Client: The target is D-aminoacyl-tRNA deacylase from Actinomycetes: MRAVIQRATSGEVRVDGEVVGRLALPAGSAGDEAGAGSAAQVSSRGVGTPGDVDATPGKATLAGEGSGGARQGLVVLLGVQRGDGPTQVTTIARKIAELRILDDERSALDVHAPILVISQFTLYGDTRKGRRPSWTHAAPGDEAEPLVDAVVADLRGRGLHVETGQFGAMMEVSLVNDGPFTVLVEA

The starting minibinder is: GKLRIMDEKYFLSLGVKFENGEITVPAKLFNPDAPPDDEINYKYKRTKDELILITTLNGIKFTERFPRQ

Modelled complex:
């Protein structure tokens, strides 16, 4: 099982022009309300991260005018391989939740960052060069969908807000990469 | 499984080609088991404020915005 994790200040999935999932970040100029933003209802358990507070340095976004960098989320492109099972689910979900890839070396779990999971990104499959897909690696849809759902359920079970795309649909994904910061994780 | 950090500078350092408003990258950047010569094509648009990458993979259209540093 593989995930491409992108740190982002916005993300949406559309099907037929309608948003079916997004990064549940506050809209508008979220940045410099840091004084008010510290009231952003972070119910995280006290954590090993010292930091202070606000992970807010000035990353510009289309939604915020350089003042919104306080809040970030993860857009996760999830690929399922044949033979993946509960061990891979648990390992990938833990890495998504616990990797310290947010500002001030914090994890999504540390700050309760929203997550958007997009399935069927063929990290194991077909490419645009018209080459034969490596379909011996990619799990079929009826095998993949339950494992994607299990990853989402694991993350939600950790107290994270997780939204998804629509499995099997023609999706349009848009995001603003924050950094840019992109990581590949495997299980 | 090892962690990889793949930012814009990383992609550019890999000898990415610019042809007719497209960027071509090795597919193994996202799939280590991809055939050695598989490639992903991005349409790109650069403005004073951002780089925009557009691709379609497996029926999914991706639009990624990279604000100018």
């Amino acid at each position: 099982m593989r995930a491409v994790i992108q740190r982002a200040t916005s993300g949406e999935v559309r099907v037929d022009g309608e948003v079916v999932g997004r990064l549940a970040l506050p809209a508008g100029s979220a940045g410099d309300e840091a004084g008010a933003g510290s009231a952003a209802q972070v119910s995280s358990r006290g954590v090993g991260t010292p930091g202070d507070v606000d992970a807010t340095p000035g990353k510009a976004t289309l939604a915020g005018e350089g003042s919104g960098g306080a809040r970030q989320g993860l857009v996760v492109l999830l690929g399922v391989q044949r033979g993946d099972g509960p061990t891979q689910v648990t390992t990938i979900a833990r890495k998504i939740a616990e990797l310290r890839i947010l500002d001030d070396e914090r994890s999504a779990l540390d700050v309760h960052a929203p997550i958007l999971v997009i399935s069927q990104f063929t990290l194991y499959g077909d490419t645009r060069k018209g080459r034969r897909p490596s379909w011996t690696h990619a799990a079929p849809g009826d095998e993949a969908e339950p494992l994607v759902d299990a990853v989402v359920a694991d993350l939600r079970g950790r107290g994270l807000h997780v939204e998804t795309g629509q499995f099997g649909a023609m999706m349009e994904v848009s995001l603003v990469n924050d950094g840019p910061f992109t990581v590949l994780v495997e299980a | 499984g090892k962690l990889r950090i793949m930012d814009e500078k990383y992609f550019l350092s890999l000898g990415v080609k610019f042809e007719n408003g497209e960027i071509t990258v090795p597919a193994k950047l996202f799939n280590p088991d991809a055939p050695p010569d598989d490639e992903i094509n991005y349409k790109y648009k650069r403005t004073k404020d951002e780089l925009i990458l557009i691709t379609t993979l497996n029926g999914i259209k991706f639009t990624e915005r990279f604000p100018r540093q």

Consultant: Every structure and binding outcome here is a prediction, with no measured affinity behind it.

Client: The binder's Met6 bonds with and packs against target Thr182, while Asn31 hydrogen-bonds to target Arg2 and Leu123. Does Met6→Val/Asn31→Val make a better or worse binder?

Consultant: A worse one, by prediction, with no reliable pose. Valine cannot make asparagine's side-chain hydrogen bonds, but either substitution could be responsible.

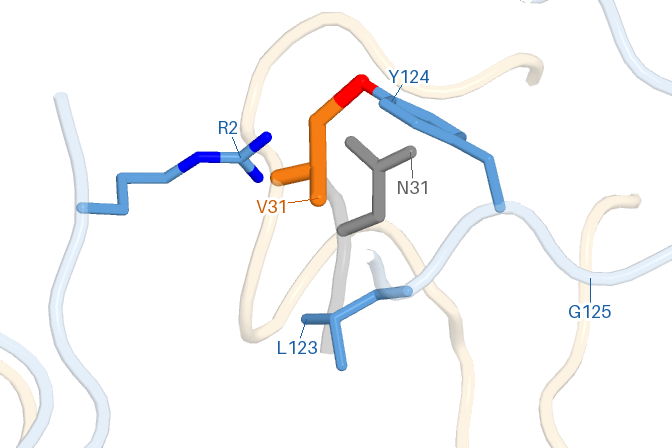
Asn31→Val near target Arg2, Leu123 and Tyr124, with the old side chain gray, the new orange and target residues blue. In every panel, a dashed line is a polar contact in that particular model; the text goes by what most predictions agree on, which may be fewer bonds.

Client: Binder Thr63 pairs backbones with target Val173 and Leu175, and Glu64 hydrogen-bonds to target Gln6. Is Thr63→Ser/Glu64→Ala a gain, a loss or neutral?

Consultant: A predicted loss, again without a dependable pose. Serine favors strands less than threonine and alanine loses the polar tip, so both may contribute.

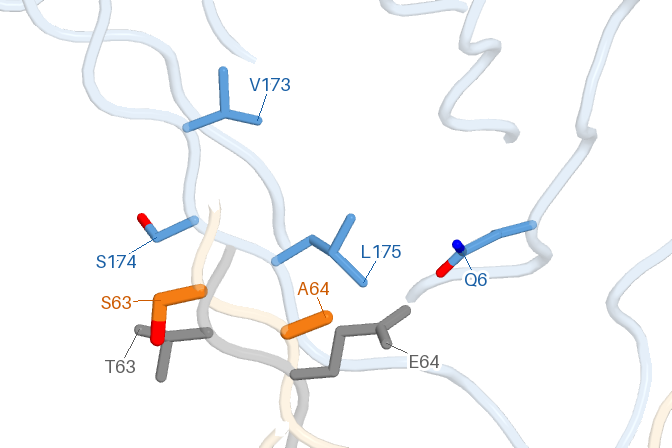
Thr63→Ser/Glu64→Ala beside target Gln6, Val173, Ser174 and Leu175.

Client: Glu64 also rests against target Leu175. Is binding gained or reduced with Glu64→Gln?

Consultant: Neither; predicted binding is comparable. Glutamine keeps both contacts, suggesting the charge is dispensable, though binder Asp38 leaves target Thr127. The starting sequence remains the working design.

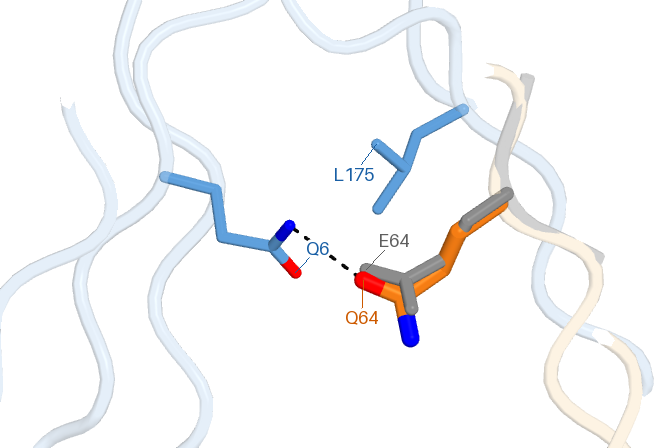
Glu64→Gln beside target Gln6 and Leu175.

Client: Binder Ile5 lies against target Phe181, and Ile23 has no steady target contact. With Ile5→Lys/Ile23→Phe, is binding predicted to drop?

Consultant: No, it is predicted to rise, and both enter the working design. Lys5 packs against target Pro180, and binder Leu57 gains a backbone hydrogen bond to target Gln120. Phe23 stays off the interface and might help the fold, but the credit cannot be divided.

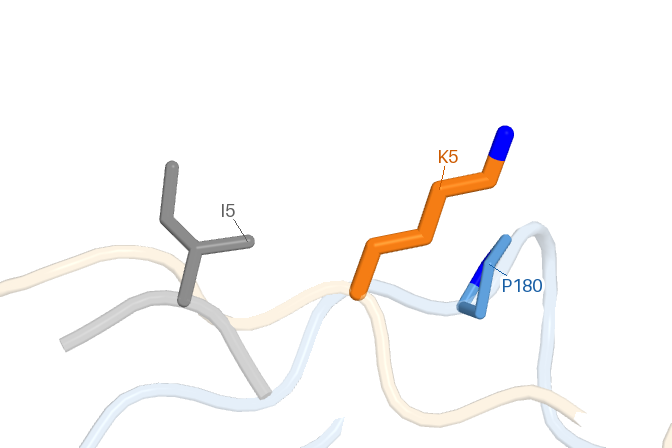
Ile5→Lys near target Pro180, with the old binder laid onto the new pose.

Client: Binder Asp7 touches target Pro180, and Asn31 sits against target Arg2, Leu123 and Tyr124. True or false: Asp7→Tyr/Asn31→His binds less well than the working design.

Consultant: True, as modelled. Tyr7 adds contacts with target Asn177 and Gly179, but His31 only grazes Leu123 and the binder shifts. Histidine may fit poorly where the smaller asparagine bonded, though tyrosine could also cause the shift.

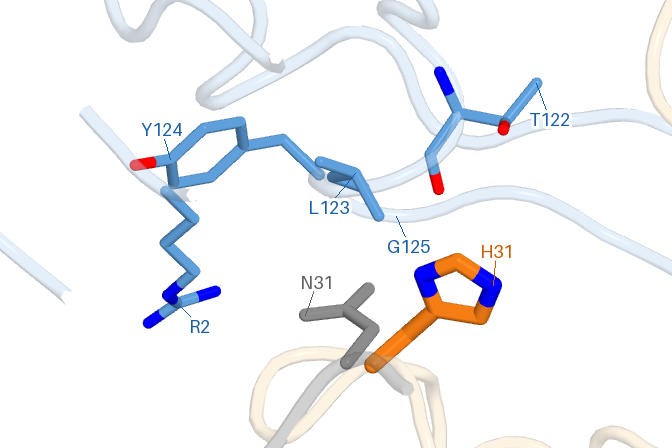
Asn31→His near target Arg2, Thr122, Leu123 and Tyr124.

Client: Asn41, in the binder's second strand, makes no steady target contact. How would you characterise Asn41→Thr?

Consultant: Improved predicted binding, so it is kept. Thr41 is also off the interface; elsewhere, binder Gln69 gains a hydrogen bond to target Gly179 and Met6 loses one to target Pro180. Threonine's preference for strands may steady the fold.

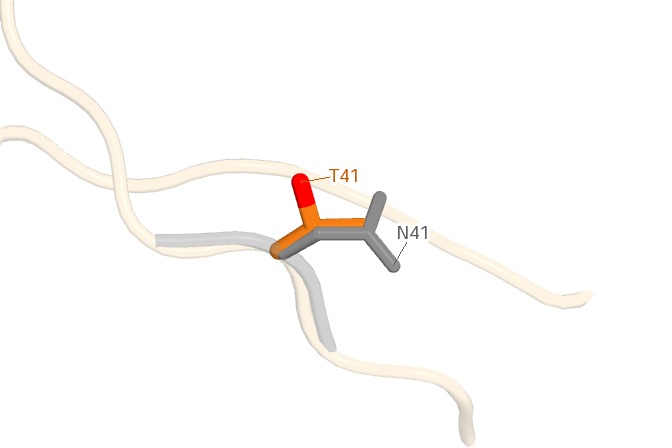
Asn41→Thr, with no target residue close enough to draw.

Client: Binder Met6 rests on target Thr182, and Glu64 meets target Gln6 and Leu175. Is the Met6→Leu/Glu64→Lys binder better or worse?

Consultant: Far worse, by prediction. Both residues keep those contacts and Leu6 adds a backbone bond to target Pro180, although Gln69 loses its bond. The contacts do not explain so large a drop.

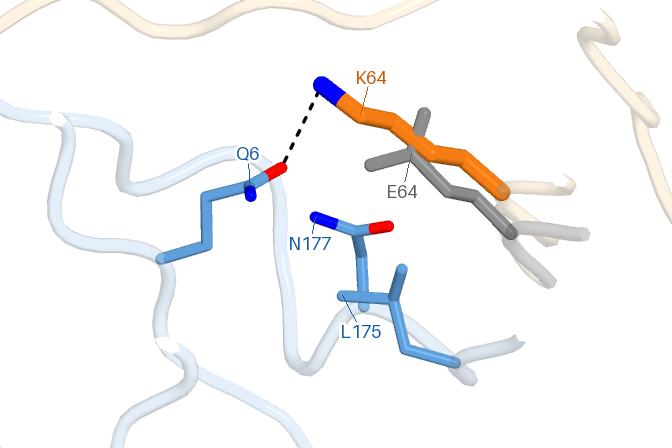
Glu64→Lys beside target Gln6, Leu175 and Asn177.

Client: Binder Lys2 brushes target Thr182 through Leu184, and Pro32 packs against target Arg2 and Leu184. Gain, loss or neutral for Lys2→Gly/Pro32→Ala?

Consultant: A computed loss. Gly2 remains peripheral and Ala32 has no lasting contact. Proline's ring probably supplies both packing and rigidity, but glycine may add unhelpful flexibility too.

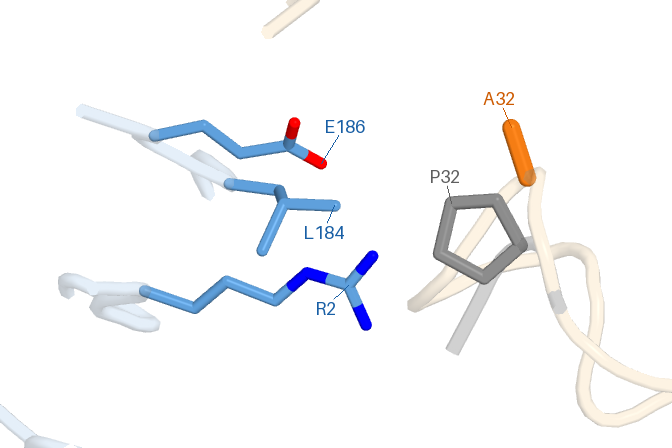
Pro32→Ala near target Arg2, Leu184 and Glu186.

Client: Binder Pro35 touches target Arg128, and Arg65 pairs backbones with target Leu175 and Asn177. Does Pro35→Asp/Arg65→Pro gain or reduce binding?

Consultant: Predicted binding is greatly reduced, with no credible pose. Proline lacks the backbone NH needed for strand pairing, making position 65 the likely cause.

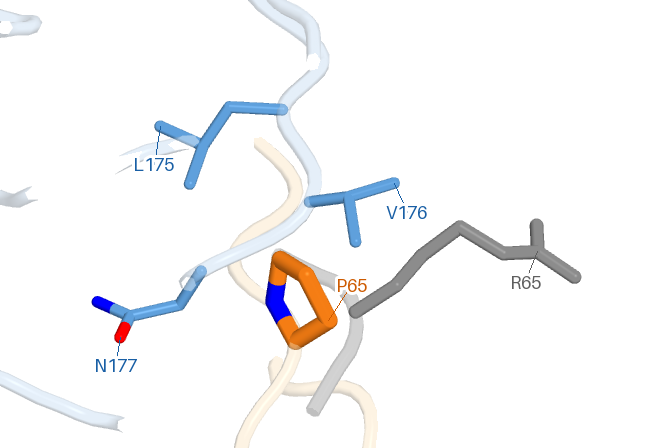
Arg65→Pro beside target Leu175, Val176 and Asn177, with the variant laid onto the earlier design's pose.

Client: Binder Phe66 lies against target Asn177 and Pro180, and Pro35 still meets Arg128. Assuming Pro35→Asp/Phe66→Ile, should binding drop?

Consultant: No, it is expected to rise, and both carry forward. Asp35 has no steady contact, Ile66 retains Pro180, and binder Glu64 now hydrogen-bonds to Asn177. The smaller, strand-favoring isoleucine may make room for that. Asp35 appears tolerable, further implicating the previous candidate's proline.

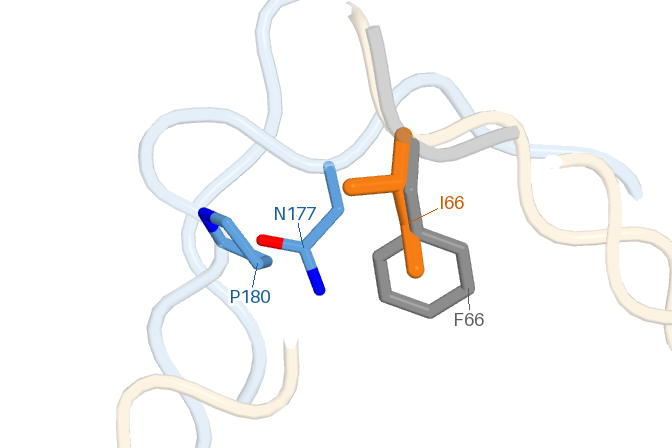
Phe66→Ile beside target Asn177 and Pro180.

Client: Binder Asp35 is free of the target, while Glu64 bonds to target Gln6 and Asn177. True or false: Asp35→Ile/Glu64→Gln weakens binding.

Consultant: False; it is predicted to bind better and becomes the working design. Ile35 grazes target Arg131, Gln64 keeps Leu175 and Asn177 but loses Gln6, and binder Met6 regains its backbone bond to Pro180. Shedding two negative charges may help, but glutamine alone was neutral earlier, so the cause is uncertain.

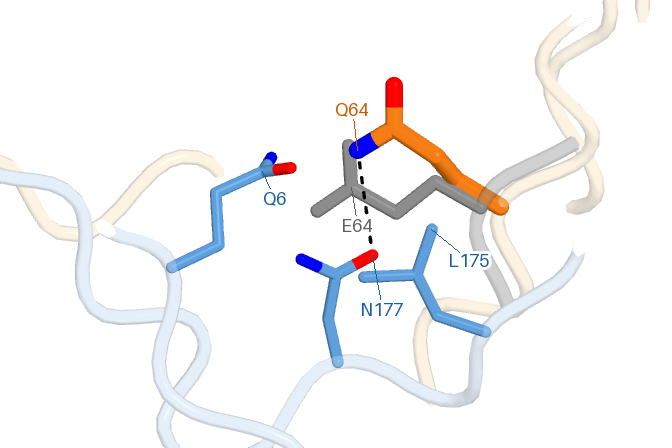
Glu64→Gln beside target Gln6, Leu175 and Asn177.

Client: Binder Gln64 packs against target Leu175 and bonds to Asn177. What is the outcome of Gln64→Trp?

Consultant: Severely impaired binding, as computed. Tryptophan contacts target Gln6 and Leu175 but loses the Asn177 bond, and binder Leu3 leaves target Val183. A bulky ring probably suits this partly polar site poorly.

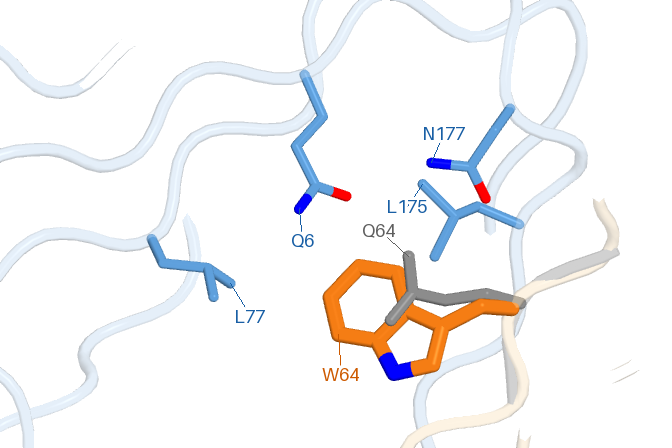
Gln64→Trp among target Gln6, Leu77, Leu175 and Asn177.

Client: Binder Leu3 nestles against target Ile101, Phe181 and Val183. Is Leu3→Ala better or worse?

Consultant: Neither; it is predicted to stay comparable, and leucine remains. Alanine only skims target Phe181 through Val183, so this hydrophobic packing seems to add little.

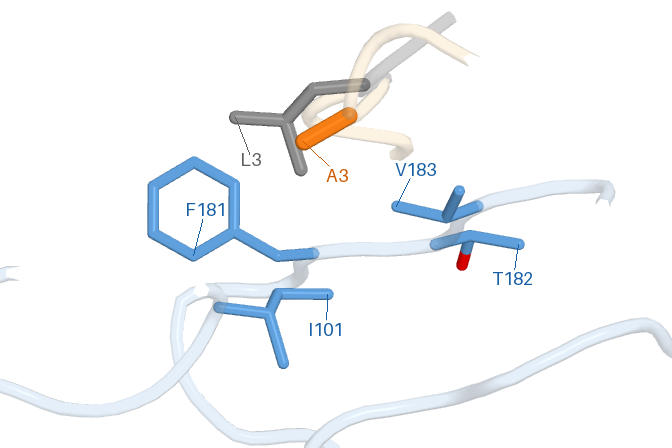
Leu3→Ala near target Ile101, Phe181, Thr182 and Val183.

Client: Binder Lys61 and Arg65 pair with the target's backbone, their side chains lying on target Glu172 and Val176, respectively. Which label fits Lys61→Ile/Arg65→Lys: gain, loss or neutral?

Consultant: Loss, in the prediction. Those contacts all survive and offer no explanation. Removing a positive charge beside Glu172 might matter, but neither substitution is isolated.

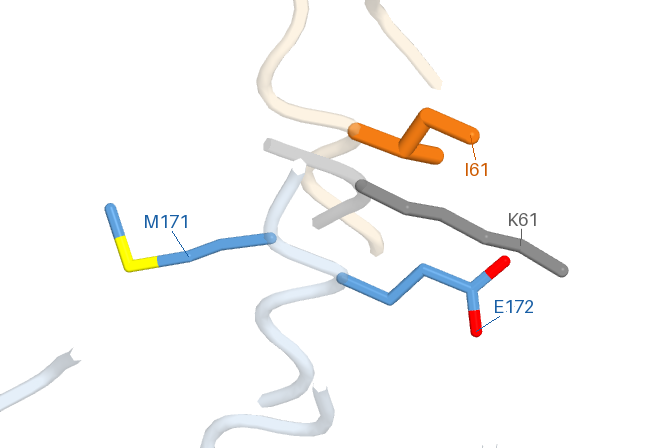
Lys61→Ile beside target Met171 and Glu172.

Client: Binder Pro67 rests on target Val176. Is binding gained or reduced with Pro67→Val?

Consultant: Neither; modelled binding is about level, and proline stays. Valine makes only glancing contact with Val176, suggesting this end of the strand contributes little.

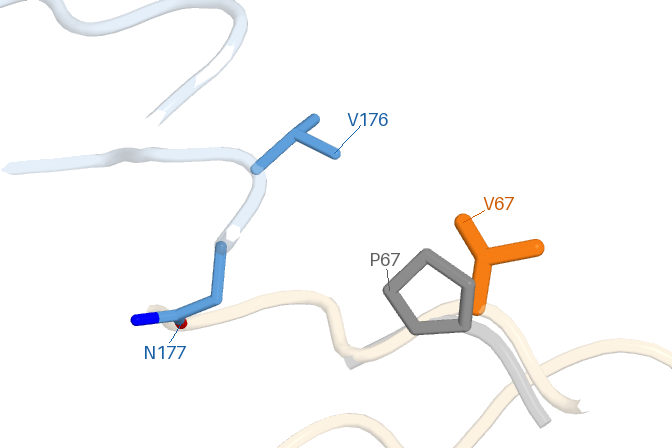
Pro67→Val near target Val176 and Asn177.

Client: Binder Met6 holds target Pro180 and Thr182, and Phe30 packs against target Val4. Would Met6→Leu/Phe30→Ala lower predicted binding?

Consultant: Yes, sharply. Leu6 scarcely reaches either partner, and Ala30 loses Val4. Removing the ring may leave a cavity, but leucine at 6 features in two large losses, so it is suspect too.

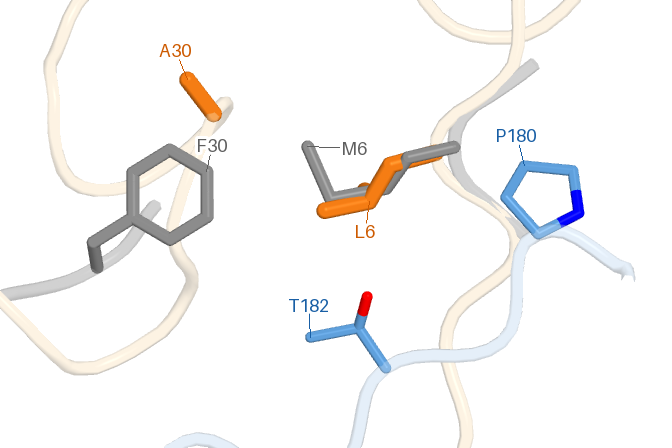
Met6→Leu/Phe30→Ala with target Pro180 and Thr182, the old binder laid onto the new pose.

Client: Which design is best overall?

Consultant: The one carrying Ile5→Lys/Ile23→Phe/Pro35→Ile/Asn41→Thr/Glu64→Gln/Phe66→Ile, with a confidently modelled interface and far better predicted binding than the start: GKLRKMDEKYFLSLGVKFENGEFTVPAKLFNPDAIPDDEITYKYKRTKDELILITTLNGIKFTQRIPRQ

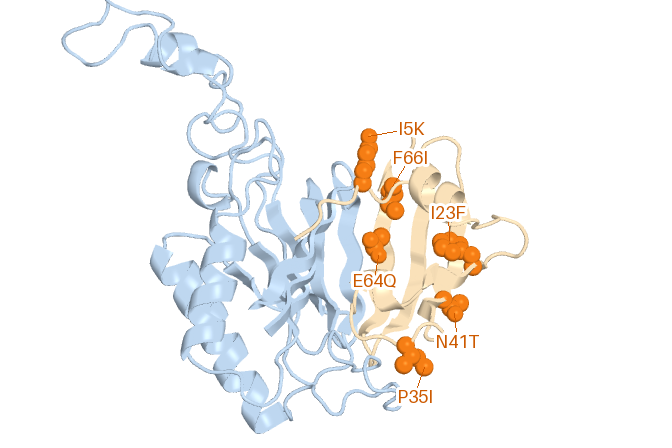
The whole final complex, with the target pale blue, the binder pale orange and side chains that differ from the start as orange spheres.

Client: What does this target want from a binder?

Consultant: The predictions favor a strand at binder positions 61 to 65 pairing with target Met171 through Asn177, with hydrophobic Ile60 and Phe62 covering target Met171, Leu77, Phe121 and Val173. They favor a slender polar residue such as glutamine at 64, and strand-forming threonine at 41, away from the interface.

Binder residues 4 to 7 add backbone bonds and packing along target Pro180 to Thr182. In the loop, Phe30 covers target Val4, Asn31 meets Leu123 and Tyr124, and Pro32 and the acidic Asp33 engage Arg2. Lys5 and Ile66 come from improved pairs, while replacements of Met6, Phe30, Asn31, Pro32, Lys61 and Thr63 occur only in losing pairs, so keeping these is cautious advice.

Positions 3 and 67 appear more forgiving. The predictions argue most clearly against tryptophan at 64 and, by inference, against proline within the paired stretch.